Scientist: The target is an XRE family transcriptional regulator from Pseudomonadota: MMLRLWQRERGYSDTDAGAHFGVTRQTWLRWKGGAVPGPAHMIELFRDGVAQPNDFYDLPELVAPRKAA
The starting nanobody, numbered sequentially, is: QVQLVESGGGLVQAGGSLRLSCAASGNILDEYRVGWYRQTPGSQRELVATIEMKIGGPAGNTNYVDSVKGRFTISGDNAKNTVYLQMSSLKPEDTAVYYCNLKSADVALFILYDYWGQGTQVTVSS

Co-folded model of the target and the binder:
Amino acid sequence: MMLRLWQRERGYSDTDAGAHFGVTRQTWLRWKGGAVPGPAHMIELFRDGVAQPNDFYDLPELVAPRKAA
Amino acid sequence: QVQLVESGGGLVQAGGSLRLSCAASGNILDEYRVGWYRQTPGSQRELVATIEMKIGGPAGNTNYVDSVKGRFTISGDNAKNTVYLQMSSLKPEDTAVYYCNLKSADVALFILYDYWGQGTQVTVSS
Repeated sequence: MMLRLWQRERGYSDTDAGAHFGVTRQTWLRWKGGAVPGPAHMIELFRDGVAQPNDFYDLPELVAPRKAA
Repeated sequence: QVQLVESGGGLVQAGGSLRLSCAASGNILDEYRVGWYRQTPGSQRELVATIEMKIGGPAGNTNYVDSVKGRFTISGDNAKNTVYLQMSSLKPEDTAVYYCNLKSADVALFILYDYWGQGTQVTVSS
């Protein structure tokens, strides 16, 4: 999960990481556990490279079919 | 377009206090987050505190990094689009250029607006 990598690279506590996005430590922990951020935070996380859709969504429709043509 | 102007920096003795201001003007969305950051030469810009701002609403949630909790207070005046950082019990390690940042998102357009002020110097002498 990119959130954990982003945080580790910067040495941020959970409190400091949450503050970066204007959220509590508890909200940051919930995001790291897979809870879906609100749309404004999601835009920020995606645009800043902190997260990607697969961090929050199981996206099976993005998996290419394996059937040979 | 948004412009941010920081003020209130200066020289202060250790243990002293300063109040920084960040005045925002221009086409500001209804909801935005203001952050104070600080930077010393040769280091990356570091977050200090954030406040959620909403036009027509009460002052929003505040968040602080661990190193300033209990010493710094961020507050906002939504009517003036101005944010303050009250710094108390200042230490020489708080010496830095302090920058104001404003972020807001247009969810419908998938755009993140991100603006920075020019910074204000805070120097804490021992």

Colleague: All structures and effects on binding here are model predictions, with no experiment behind them.

Scientist: What do E52A in CDR2 and F110I in CDR3 do to binding strength?

Colleague: Predicted strength increases, so both carry forward. E52 only grazes the target's F21 and G22, and alanine makes no lasting contact. I110 keeps phenylalanine's contact with the target's I43 but loses those with R47. The contacts don't explain the gain.

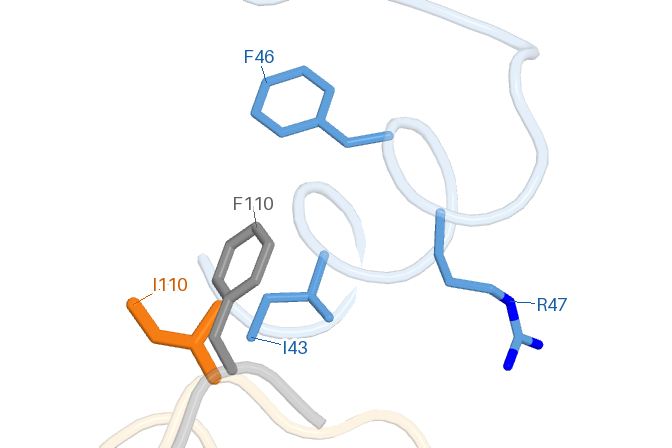
F110I near I43, F46 and R47, with the old side chain gray, the new one orange and target residues blue. Only one of the repeated predictions is pictured each time, with dashes for its possible hydrogen bonds; the text follows the consensus of the predictions, so the two can differ.

Scientist: Is R33Y in CDR1, with A105S in CDR3, an upgrade?

Colleague: No, a large predicted downgrade, with no reliable binding pose. R33 lies against the target's F21, hydrogen-bonds to its backbone and forms a salt bridge with E44, while A105 touches the target's A40. Tyrosine lacks the charge for that bridge, though serine's polarity could also hurt.

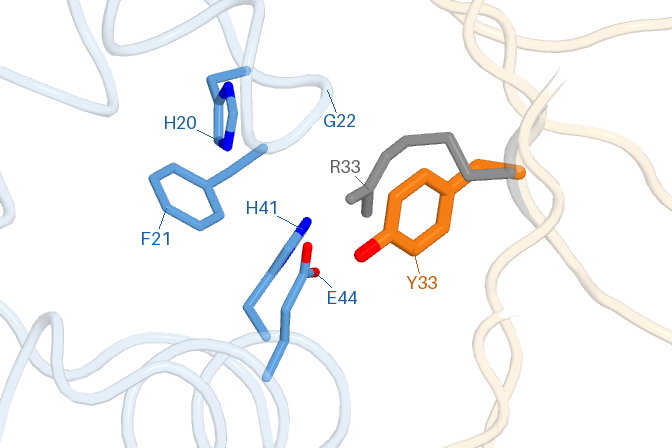
R33Y near F21 and E44, overlaid on the earlier design's pose.

Scientist: In which direction do A105G and D106E push binding?

Colleague: Sharply downward in the prediction, and the binder's placement is uncertain. Glycine removes the methyl group that meets the target's A40 and may loosen CDR3. D106 only brushes the target's I43, but the longer glutamate can't be ruled out as a cause.

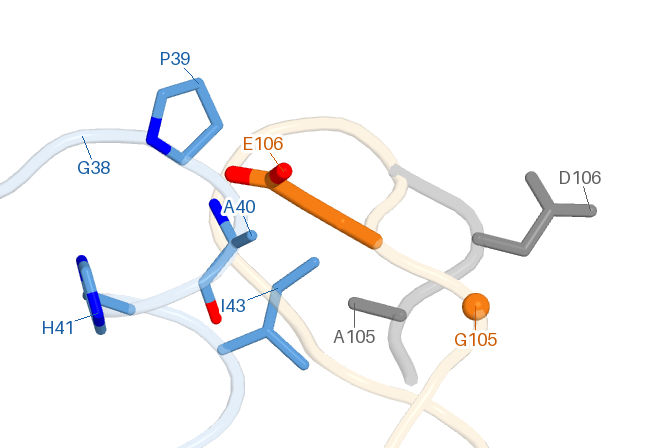
A105G and D106E near A40 and I43, overlaid on the earlier design's pose.

Scientist: Any penalty from R33K with A105G?

Colleague: Yes, a heavy predicted penalty, again without a dependable pose. Lysine keeps the charge but may not reach both the target's F21 backbone and E44 as arginine's branched tip does. Glycine's missing methyl could equally be responsible.

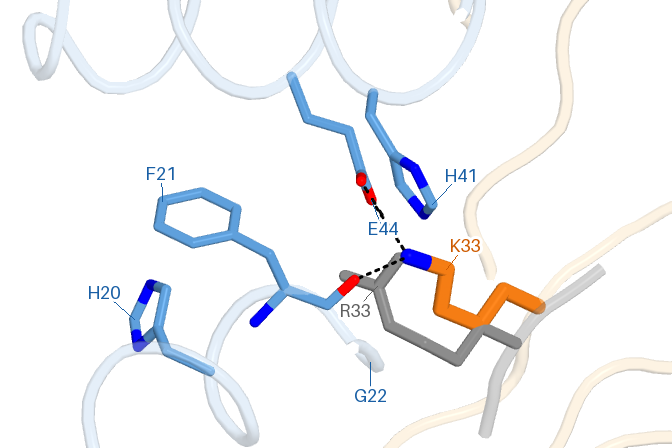
R33K near F21 and E44.

Scientist: Tell me if L112Q, in CDR3, compromises binding.

Colleague: Yes, predicted binding is compromised. Leucine rests against the target's E44 and R47, whose side chains have hydrocarbon stems. Glutamine retains only E44, so it probably gives up nonpolar contact without gaining a hydrogen bond.

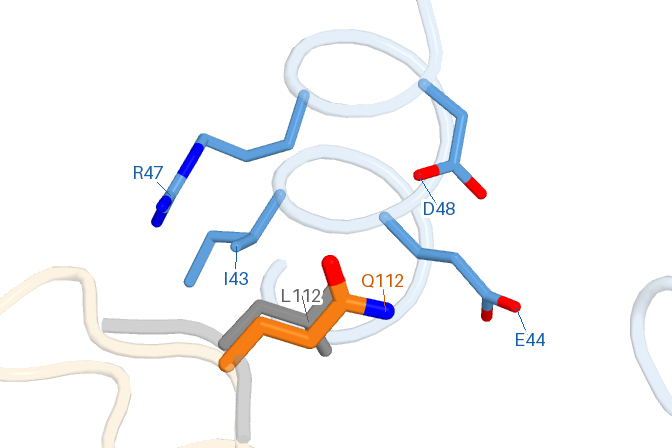
L112Q near E44, R47 and D48.

Scientist: Following T50L in CDR2, how does the binder compare with the best design so far?

Colleague: It is predicted to bind far worse. Threonine hydrogen-bonds to the backbone of the target's A19. Leucine has no hydroxyl and leans on H20 instead, while the binder's framework residue N63 loses contact with the target's V23. Extra bulk may disturb this patch.

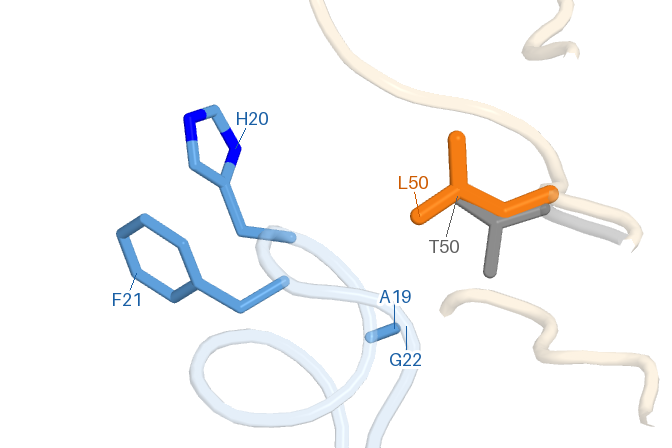
T50L near A19 and H20.

Scientist: What is the impact of A105L with I110Y?

Colleague: Predicted binding strength decreases. L105 still touches the target's A40, and Y110 its I43, but the binder's V107 loses P39, A40 and I43. One or both larger side chains may lever CDR3 away from that helix.

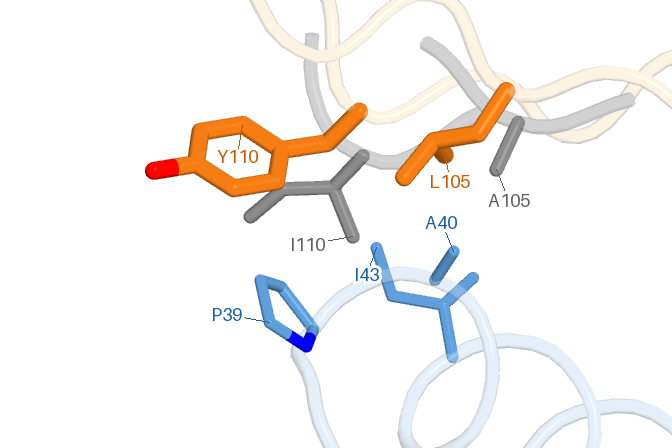
A105L and I110Y near P39, A40 and I43.

Scientist: Is A105V an upgrade?

Colleague: Yes, a predicted upgrade, and it joins the best design so far. Alanine reaches only the target's A40, whereas valine also meets I43. Its compact branch seems to fill nonpolar space without displacing its neighbors.

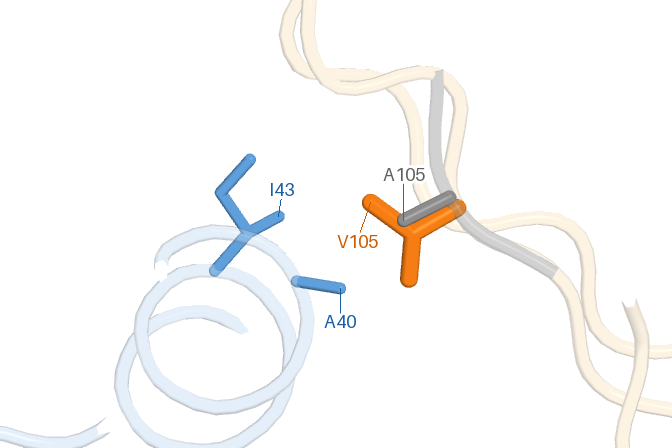
A105V beside A40 and I43.

Scientist: Which way do R33F and V105I move binding?

Colleague: Steeply downward, by the prediction, with no trustworthy pose. Phenylalanine can supply neither arginine's hydrogen bond to the target's F21 nor its bridge to E44. Isoleucine might also crowd A40 and I43.

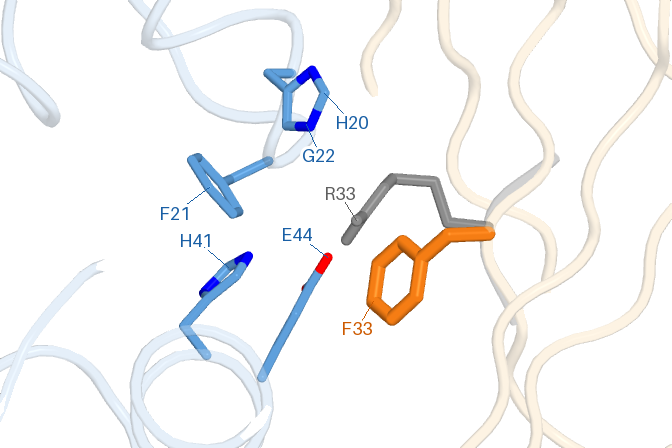
R33F near F21 and E44, overlaid on the earlier design's pose.

Scientist: Is there a penalty for M53S in CDR2 with V105L?

Colleague: Yes, a predicted penalty. Neither residue at 53 holds a target contact, and L105 keeps A40 and I43. Despite gains elsewhere, the binder's T50 loses its bond to A19, and V107 loses P39 and A40. V107 also loses contacts in the earlier leucine design, suggesting that leucine is too large here.

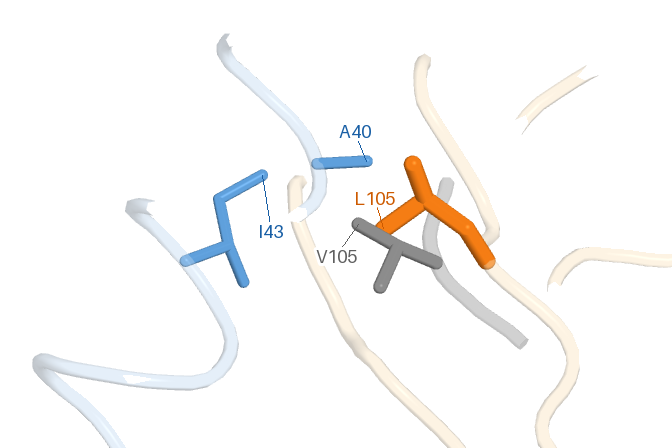
V105L beside A40 and I43.

Scientist: Do R33L and V107Y compromise binding?

Colleague: Yes, severely in the prediction, leaving the pose unresolved. Leucine cannot make arginine's polar bonds to the target's F21 and E44, and tyrosine may overfill valine's place against P39, A40 and I43.

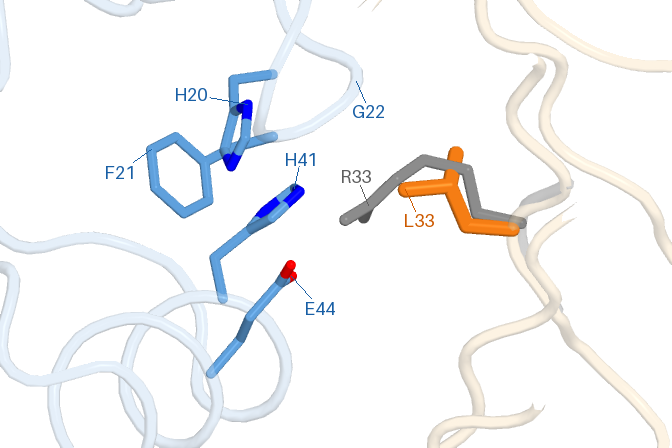
R33L near F21 and E44, overlaid on the earlier design's pose.

Scientist: With R33F and V105E, how does it compare with the best design so far?

Colleague: It is expected to bind much worse, and no convincing pose emerges. The bridge to the target's E44 is again impossible, and glutamate brings a negative charge to the nonpolar A40 and I43, near E44 itself. Either could be costly.

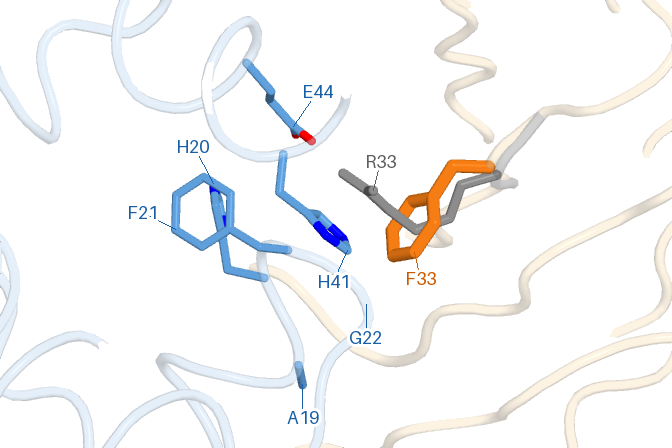
R33F near F21 and E44, overlaid on the earlier design's pose.

Scientist: How do T50K and I110L affect binding strength?

Colleague: Computed strength decreases. K50 trades threonine's bond to the target's A19 backbone for one to H20, and L110 keeps I43. The binder's K103 gains a salt bridge with D48, but R33 no longer nestles against F21, nor L112 against E44. The long lysine at 50 may shift the fit.

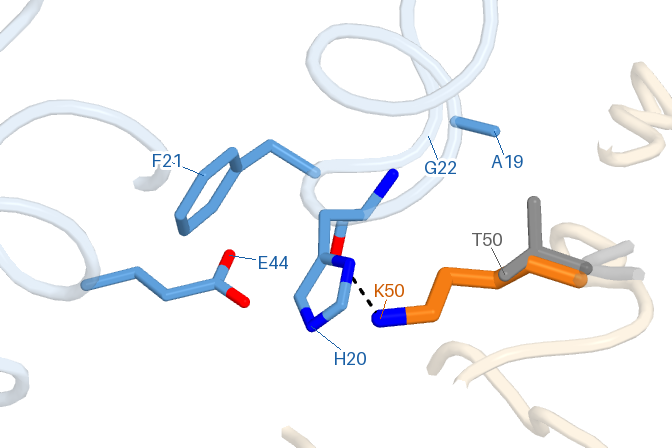
T50K near A19 and H20.

Scientist: Is T50F with L112A an upgrade?

Colleague: No, a major predicted downgrade, with no credible pose. Phenylalanine puts a bulky ring where threonine bonds to the target's A19, and alanine is probably too short to cover E44 and R47. Their effects can't be separated.

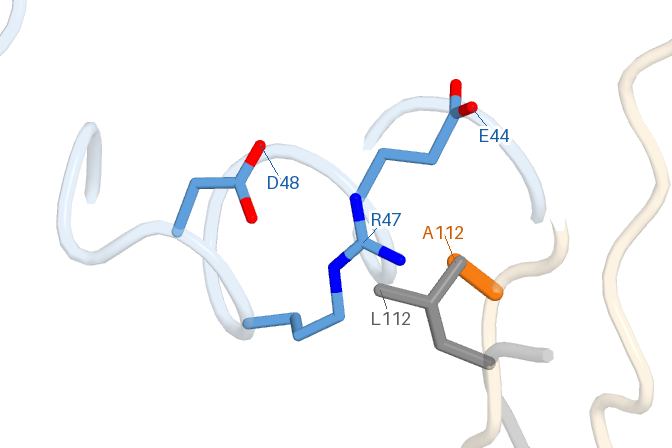
L112A near E44, R47 and D48.

Scientist: Where do K103R and L112Q, both in CDR3, push binding?

Colleague: Upward in the prediction, making this the best design so far. K103 hardly reaches the target's E44, whereas arginine lies against it and forms salt bridges with both E44 and D48. Q112 keeps leucine's contacts with E44 and R47 and hydrogen-bonds to D48. The binder's V105 also gains E44, though T50 loses its bond to A19.

L112Q alone is unfavorable in the earlier design with A105, so its value may depend on R103 or V105. Arginine is never tried alone, so the credit stays with the pair.

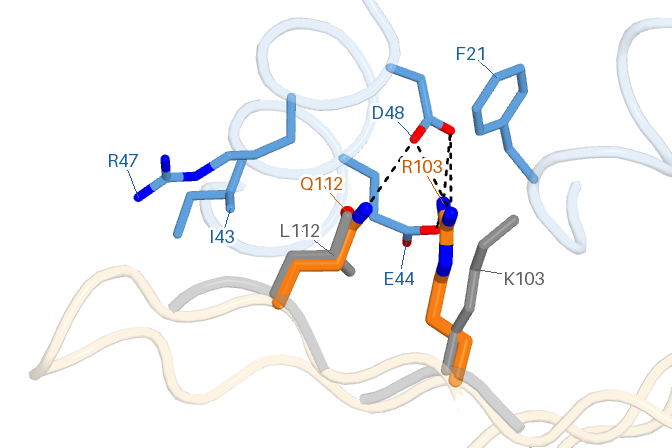
K103R and L112Q near E44, R47 and D48.

Scientist: Any penalty from V107I?

Colleague: None predicted, and no bonus either, so valine stays. Isoleucine keeps the target's P39 and A40 but loses I43, while the binder's R33 gains a hydrogen bond to the H20 backbone. These changes may offset each other.

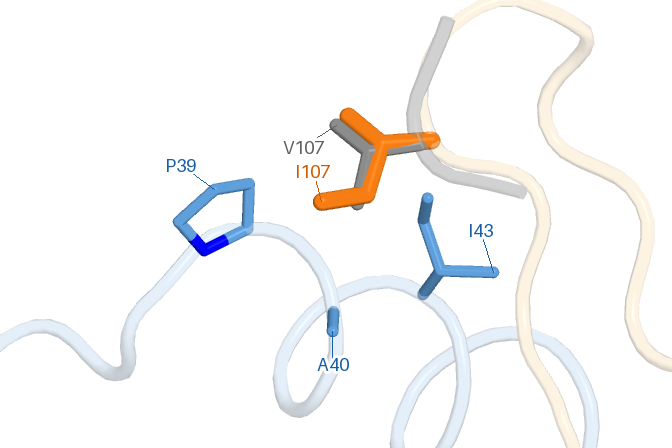
V107I near P39, A40 and I43.

Scientist: Which design is best overall?

Colleague: The one carrying E52A, K103R, A105V, F110I and L112Q. It is predicted to bind far better than the start, with moderate confidence in its interface. Its sequence is: QVQLVESGGGLVQAGGSLRLSCAASGNILDEYRVGWYRQTPGSQRELVATIAMKIGGPAGNTNYVDSVKGRFTISGDNAKNTVYLQMSSLKPEDTAVYYCNLRSVDVALIIQYDYWGQGTQVTVSS

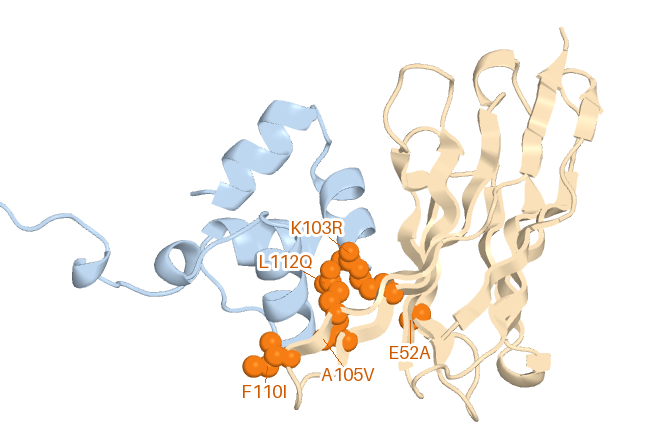
The final complex, with the target pale blue, the binder pale orange and side chains that differ from the start as orange spheres.

Scientist: What does this target want from a binder?

Colleague: The predictions favor positive charge facing the target's E44 and D48, supplied by the binder's R33 and R103, with Q112 hydrogen-bonding alongside. Every design replacing R33 fares far worse, though each carries a second mutation.

Against the target's P39, A40 and I43, they favor compact, branched nonpolar residues: valine at 105, valine or isoleucine at 107, and isoleucine at 110. The binder's framework completes the interface, with L47 and N63 around the target's A19, V65 and D66 by D16, and E46 bonding to Y12. Those positions are untested.

The predictions argue against enlarging T50, whose small size may matter more than its dispensable hydrogen bond. They also discourage shortening 112 to alanine, or making 105 glycine, polar or larger than valine, although that evidence comes from paired mutations.